# A nanobody at the Asp-Glu-Ile loop of ThiS

An isoleucine sat directly after two acidic residues in a loop of the target, putting a greasy side chain beside a patch of negative charge. The target was the thiamine biosynthesis protein ThiS from Flammeovirga, and the binder was a 119-residue nanobody. Every structure and change in binding described here came from computational modelling, and none was measured.

Target: MNITVNNKSVSLPSAYSIAQLLEHMNISVARGTVAVAINDEIISKDLWEKHAITENDHVTIVAPAQGG

Starting nanobody: EVQLVESGGGLVQPGGSLRLSCAASGRTDGIRIMGWFRQAPGQEREFVALINVRRAVADYSDSAKGRFTISRDNAKNTVYLQMNSLKPEDTGVYFCAARERSDDFDFYWGQGTQVTVSS

Structure prediction before any mutation:
Amino acid sequence: MNITVNNKSVSLPSAYSIAQLLEHMNISVARGTVAVAINDEIISKDLWEKHAITENDHVTIVAPAQGG
Amino acid sequence: EVQLVESGGGLVQPGGSLRLSCAASGRTDGIRIMGWFRQAPGQEREFVALINVRRAVADYSDSAKGRFTISRDNAKNTVYLQMNSLKPEDTGVYFCAARERSDDFDFYWGQGTQVTVSS
């Protein structure tokens, strides 16, 4: 399965949920300061465990950063 | 092409409220997501609230959930952040942010408005 994450190509071994993708990319969500958009739509964190990522999805992960 | 102007920041006592406004101008028809980030001195810039422009679906950081509400003007291109029950840890510069379609993953940023919560 091929997707983009923050405009970088990512190949996944199988269908992942948003929650599984975040774990796969080693992104900590413990502070509650992460947001996710798929195809320009914010997906509420309450849905991350069940929301399936599909082929060619454009995923944006918004996490704390010093620079823009 | 896109300009964001924040207003509504200020000094407030703990437990108080503020309402931030952000007006977008310029080539705004491609904007899909708007919202607010904040940054305290020595800290990373962090997400506070984001809202979908086409659908009234929002997400909040854990620190904002239950206290802050993001909303959008019916005329669009303006978003608000109602901040209630403010705490000293909410102190920082609040930046309005907007994002265009997926081919441009970066946010446009405003210049920021200072929020200080102090007794």

Numbering runs sequentially along each chain, with no antibody scheme. At the start, the binder's I33, L50 and N52 surrounded that isoleucine, the target's I42. CDR3 reached the target's D40, H58 and T60, while the framework residues F37 and F47 lay against the target's V62 and T33 to A35, respectively. Each mutant was made from, and compared with, the best design so far, called the working design.

## CDR2 and CDR3 against the target

With R99K in CDR3, the complex seemed just as tightly bound in the model. The arginine had hydrogen-bonded to the target's T60, whereas the lysine rested against it and formed a salt bridge with the target's D40. Salt bridges to the target's K45 and D46 disappeared, perhaps cancelling the gain. The working design stayed unchanged.

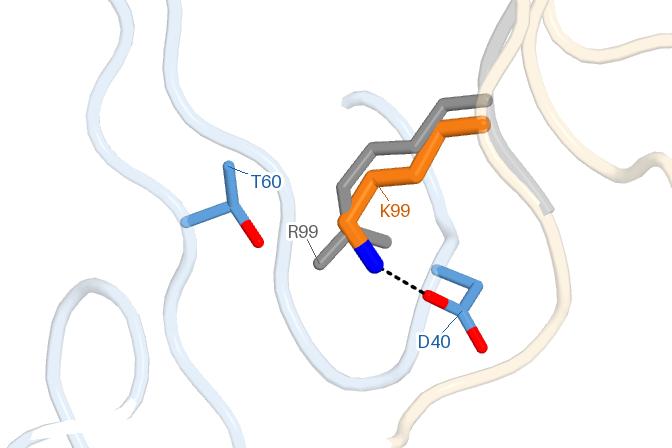
R99K beside the target's D40 and T60, with the old side chain gray, the new one orange and target residues blue. Each close-up shows one of several predicted models, with close polar atoms joined by dashes; the text goes by what most predictions agree on, which may be fewer bonds.

The D59F mutant, in CDR2, was predicted to engage the target far less strongly than the working design. The aspartate had lain against the target's S44 and held K45 by both its charge and its backbone. A phenyl ring can form neither of those bonds, which may be why no reliable pose emerged.

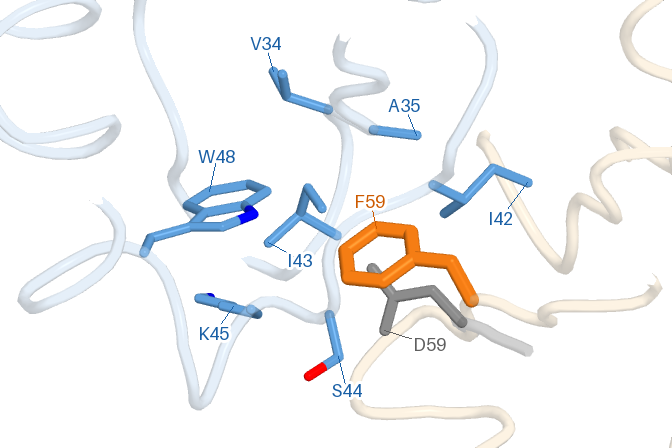
D59F with target residues including I42, S44 and K45.

Predicted affinity fell steeply following F105V and F107M in CDR3, and the model could not place the binder with confidence. F107 had leaned on the target's V62, while F105 had no lasting contact. The rings may have supported the interface or the loop's own shape, but their effects could not be separated.

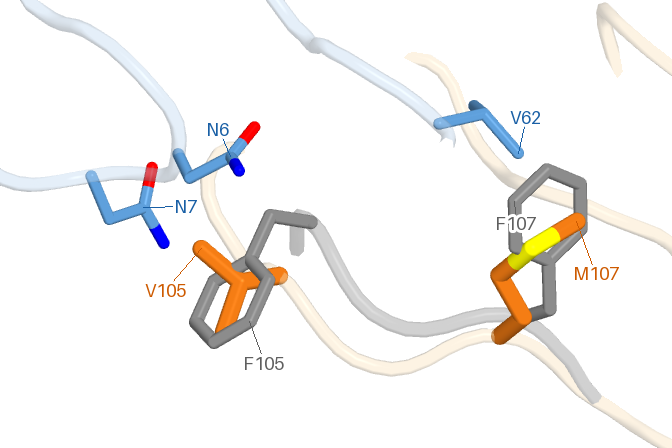
F107M and F105V laid onto the earlier pose, near the target's N6, N7 and V62.

The computed effect of N52M in CDR2 was a large drop in engagement. The asparagine had nestled against the target's E41 and I42 and hydrogen-bonded to the I42 backbone. Methionine gave no trustworthy pose, plausibly because a longer, nonpolar side chain fitted poorly against that backbone.

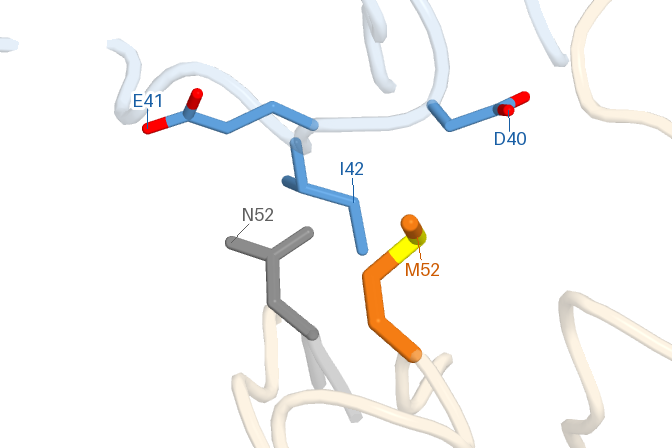
N52M beside the target's D40, E41 and I42.

## Around the target's I42

When V57T was introduced in CDR2, the predicted verdict was improvement, and this became the working design. Valine had only grazed the target's I42, and threonine made no persistent contact, so the contacts did not explain the gain. A hydroxyl may simply have suited these polar surroundings better than a methyl.

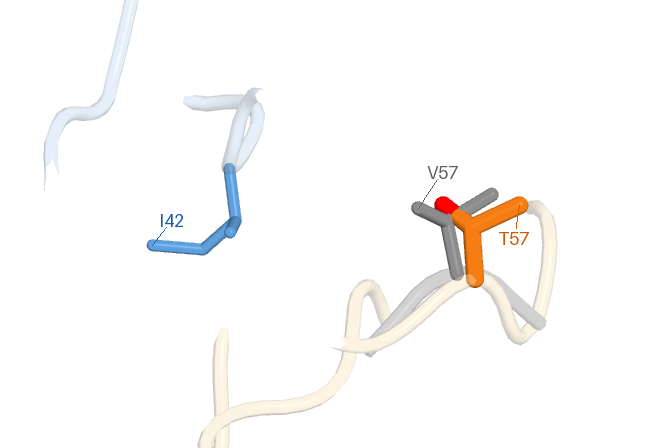
V57T near the target's I42.

With A58S, R99T, R101K and D104T, the modelled complex seemed more loosely bound. In the working design, R99 now bridged to the target's D40 as well as bonding to T60, and threonine did neither. The other replaced residues had only fleeting contacts. Losing the long, positive side chain was a likely cost, which new hydrogen bonds from the binder's S102 did not appear to repay.

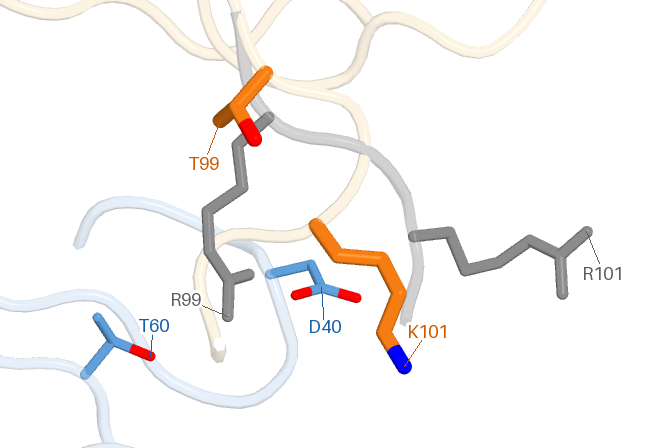
R99T and R101K with the target's D40 and T60.

The mutant combining N52S, R99K, D103P and D106F was predicted to engage the target more strongly, and all four replacements were carried forward. The smaller S52 kept the hydrogen bond to the target's I42 backbone, and the binder's T57 now bonded there too. K99 preserved the salt bridge with the target's D40. P103 gave up a backbone bond to the target's N7 and settled against H58, while F106, like the aspartate before it, had no stable contact. No single replacement could be credited.

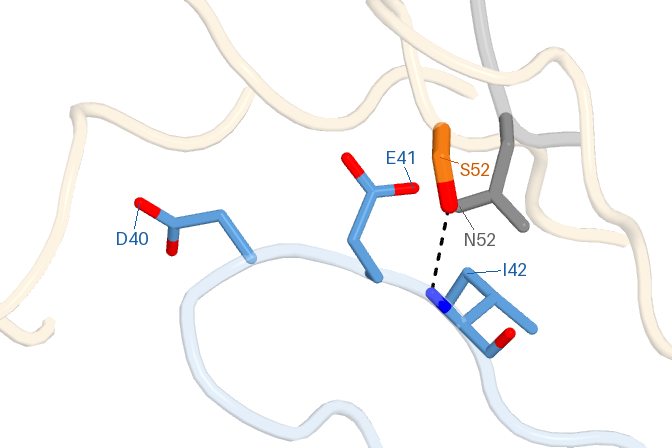
N52S beside the target's D40, E41 and I42.

Following I51F and D104N, predicted affinity decreased. Old and new residues alike only brushed the target, at I42 and N7 respectively. However, the binder's T57 and D59 lost their hydrogen bonds to the target's backbone, even as framework glutamates gained salt bridges to the target's R31. The bulky ring may have nudged CDR2 out of place.

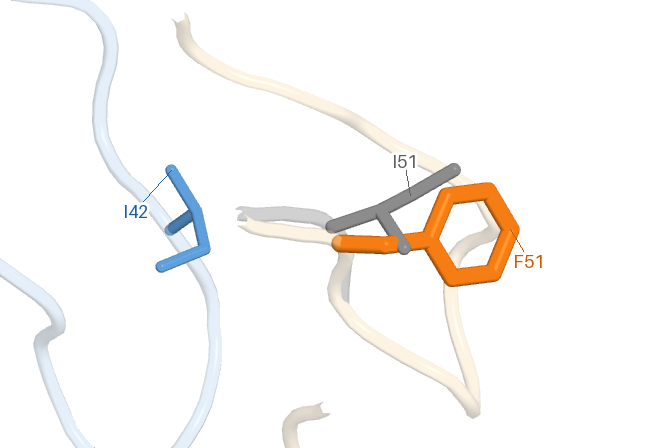
I51F near the target's I42.

## From the target's K45 to its N7

Together, I51L, D59V, R101P and S102G sharply reduced computed engagement. V59 touched the target's I42 and S44 but no longer held K45. G102 kept its backbone bond to the target's D40 while losing the side-chain bond and the contact with H58. Positions 51 and 101 remained marginal, so the lost polar contacts were the likelier cause.

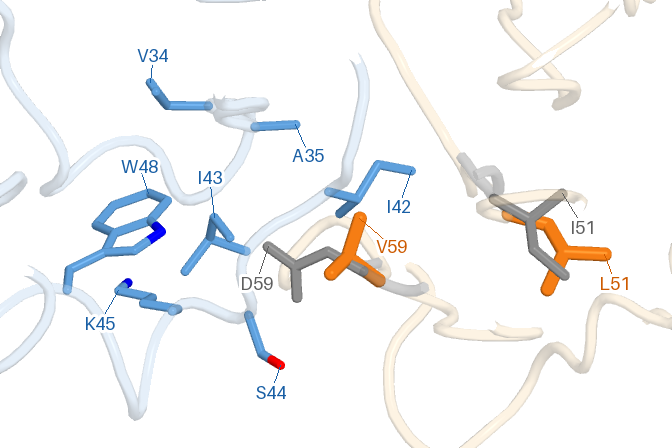
D59V and I51L with target residues including I42, S44 and K45.

For S52I, P103Y, D104Y and F107T, the model's verdict was severe impairment. The binder adopted a different pose, with Y103 bonding through its backbone to the target's N6 and Y104 lying among the target's N6, M25, V29 and I61. T107 had no regular partner, and I52 touched the target's I42 without serine's hydrogen bond. The new aromatic contacts apparently could not replace the original arrangement.

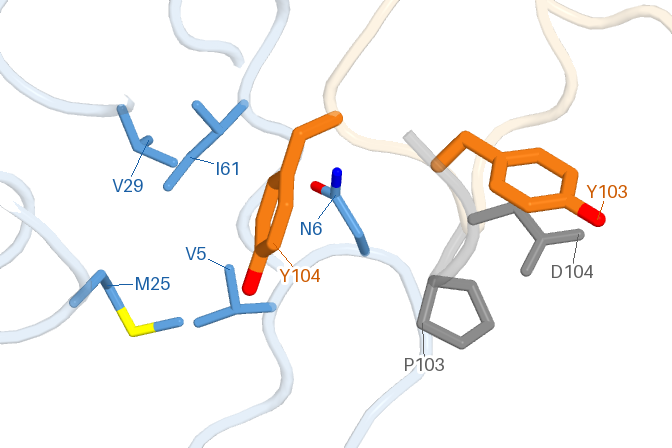
D104Y and P103Y, with the old binder laid onto the new pose, near the target's N6, M25, V29 and I61.

With I33L, S52K, T57N and D59F, the complex seemed far more loosely bound in the model, which found no dependable pose. I33 had covered the target's D40 and I42, S52 and T57 had bonded to the I42 backbone, and D59 had held the target's K45. D59F had been damaging alone, so the result said little about the other three.

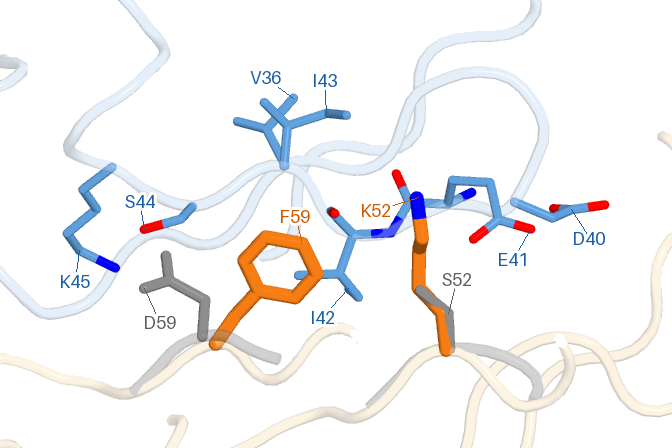
D59F and S52K laid onto the earlier pose, along the target's D40 to K45.

The A58T and D104L mutant was expected to engage the target more strongly and became the working design. Position 58 still only skimmed the target's I42 and S44, and position 104 its N7. Nearby, the binder's T57 gained a hydrogen bond to the target's E41 and packed against I42, while S52 let go of the I42 backbone. Any benefit was probably indirect, perhaps a reseating of CDR2 or less negative charge near an acidic site.

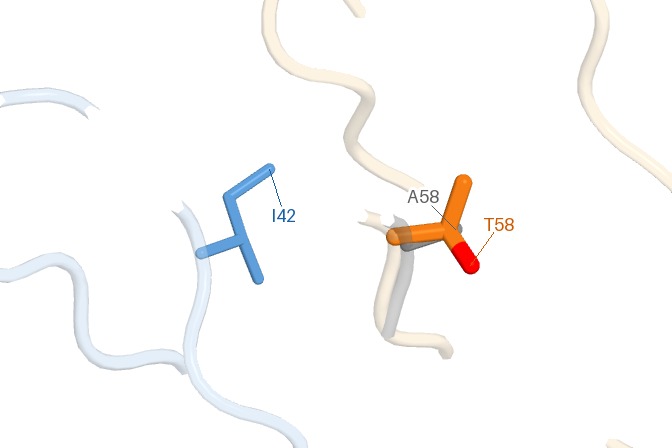
A58T near the target's I42.

## The target's D40, E41 and H58

Predicted affinity declined following T58D and S102Y. Tyrosine kept the backbone bond to the target's D40 and the contact with H58, but lost serine's side-chain bond, and the binder's P103 came away from H58. D58 remained at the margin, while its neighbour T57 lost its bond to the target's E41. Either the bulk or the added charge could have been responsible.

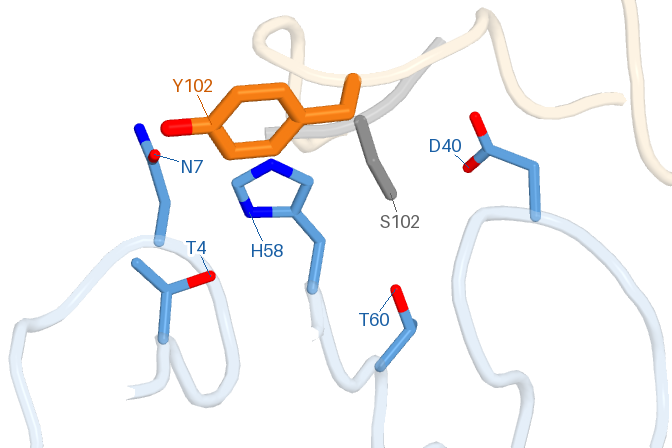
S102Y with target residues including D40, H58 and T60.

The effect of S52N, a return to the starting residue, was reduced engagement in the model. Serine had hydrogen-bonded to the target's E41, whereas asparagine bonded to the backbone of D40 and I42. The binder's R55 gained a salt bridge, but T57 lost its bonds to the target's E41 and I42, and L50 lost touch with I42. This isolated replacement suggested that serine's advantage lay in leaving room for its neighbours.

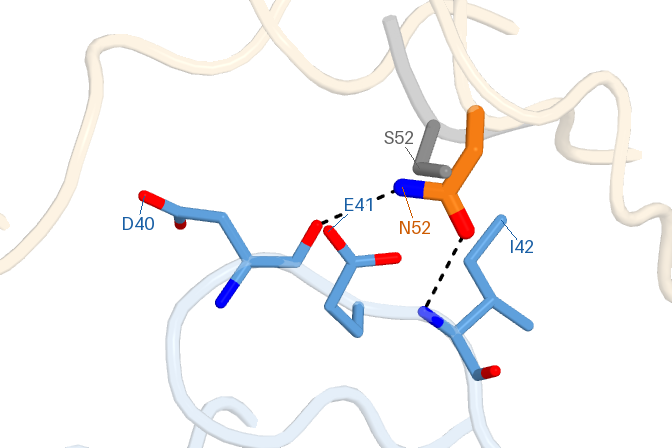
S52N beside the target's D40, E41 and I42.

When I51L, S52L, R55Q and S102R were introduced, the predicted verdict was heavy impairment, with no credible pose. I51 had been peripheral, but S52 and R55 had both met the target's E41, and S102 had bonded to its D40. Swapping both serines for larger residues may have crowded the loop, though the blame could not be assigned.

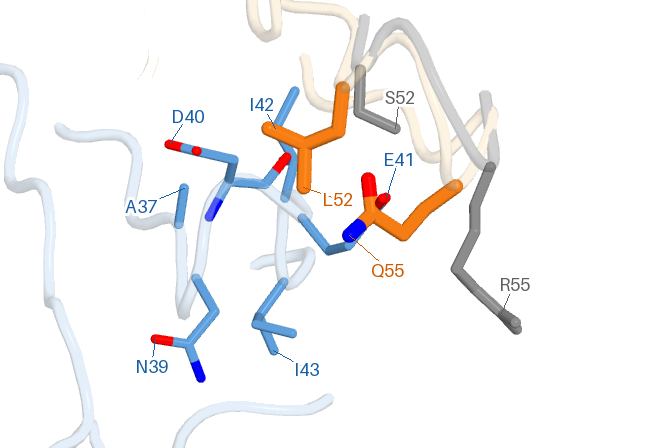
S52L and R55Q laid onto the earlier pose, near the target's D40, E41 and I42.

With D59N, S102P, P103H and F107Y, the modelled complex seemed much more loosely bound. N59 touched the target's I42 and abandoned K45, suggesting that aspartate's shape without its charge was not enough. P102, which has neither a hydroxyl nor a backbone NH, stayed against the target's H58 but lost the bonds to D40. H103 traded H58 for a backbone bond to the target's N7, and Y107 had no consistent contact.

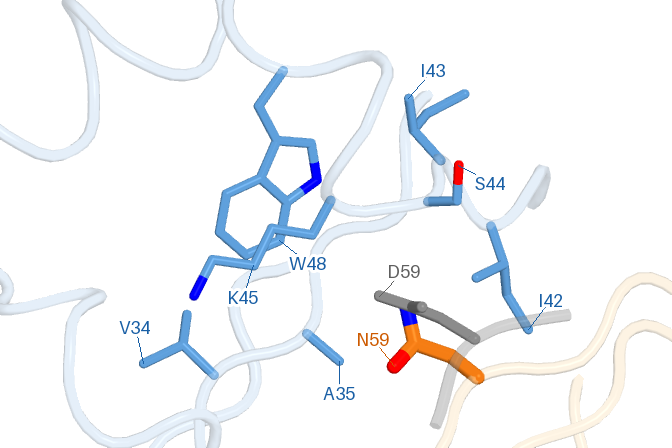
D59N with target residues including I42, S44 and K45.

The P103N mutant was predicted to engage the target less strongly than the working design. Proline had rested on the target's H58, while asparagine made a backbone bond to N7, as the original aspartate had. Proline's packing, and perhaps its stiffening of CDR3, appeared to be worth more than that bond.

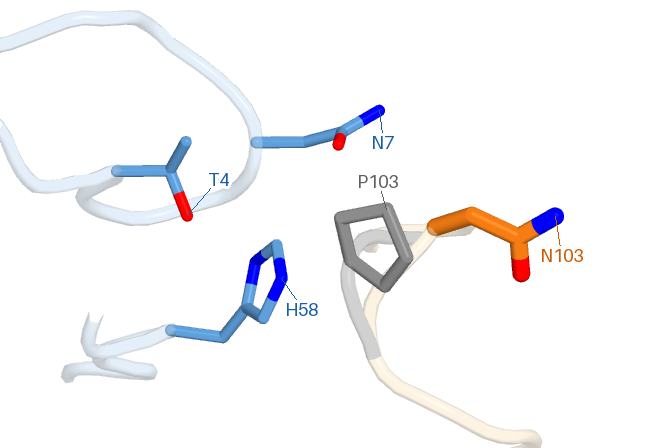
P103N with the target's T4, N7 and H58.

Predicted affinity dropped sharply following R32Y in CDR1. Both side chains lay against the target's D40, but in the mutant the binder's I33 and K99 lost their contacts with it, and L50 left the target's I42. A new salt bridge from the binder's R101 to D40 did not rescue it. Arginine's charge and flexibility probably suited this acidic spot better than a rigid ring.

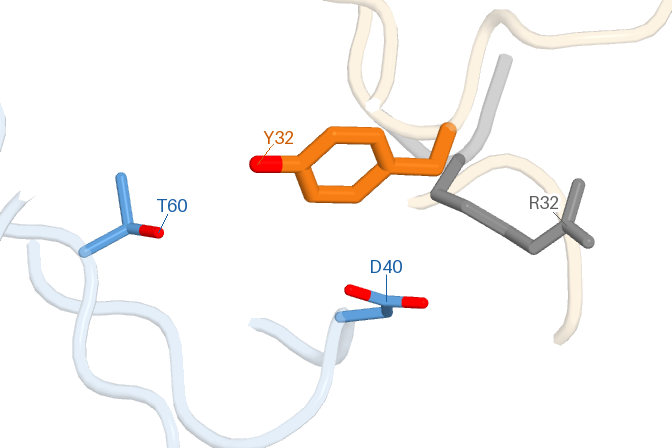
R32Y with the target's D40 and T60.

## What ThiS wants from a binder

The best design overall was the one that emerged from A58T and D104L, and it also carried N52S, V57T, R99K, D103P and D106F. It was predicted to bind far better than the starting nanobody, with a confidently modelled interface.

Final nanobody: EVQLVESGGGLVQPGGSLRLSCAASGRTDGIRIMGWFRQAPGQEREFVALISVRRATTDYSDSAKGRFTISRDNAKNTVYLQMNSLKPEDTGVYFCAAKERSPLFFFYWGQGTQVTVSS

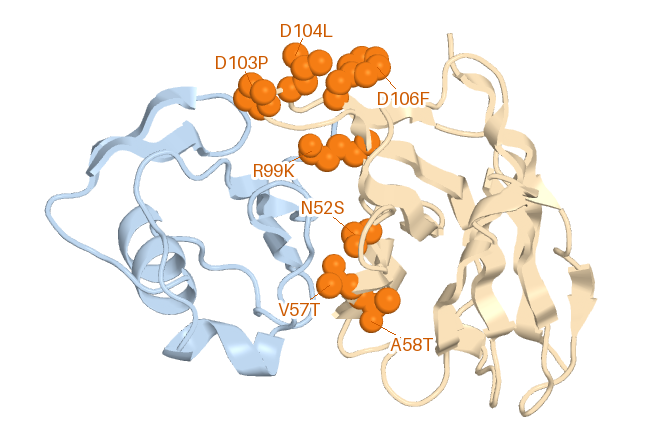
The final complex, with the target pale blue, the binder pale orange and the side chains that differ from the start as orange spheres.

At the target's D40, the predictions favored positive and small polar partners: arginine at binder position 32, lysine or arginine at 99, and serine at 102. At the target's E41 and I42, they favored small hydroxyl residues at binder positions 52 and 57, with I33 and L50 covering the isoleucine. The target's K45 was best met by aspartate at binder position 59, and its H58 by proline at 103. The binder's F37, F47 and F105 supplied further packing in the final model, though none was tested alone.

The predictions argued against large side chains at binder position 52, an aromatic ring at 32, and giving up the negative charge at 59. Less firmly, since these came only in combinations, they also argued against replacing S102 or F107. Above all, they favored keeping the existing contacts along the target's D40 to K45 intact, since new contacts often failed to make up for disturbing them.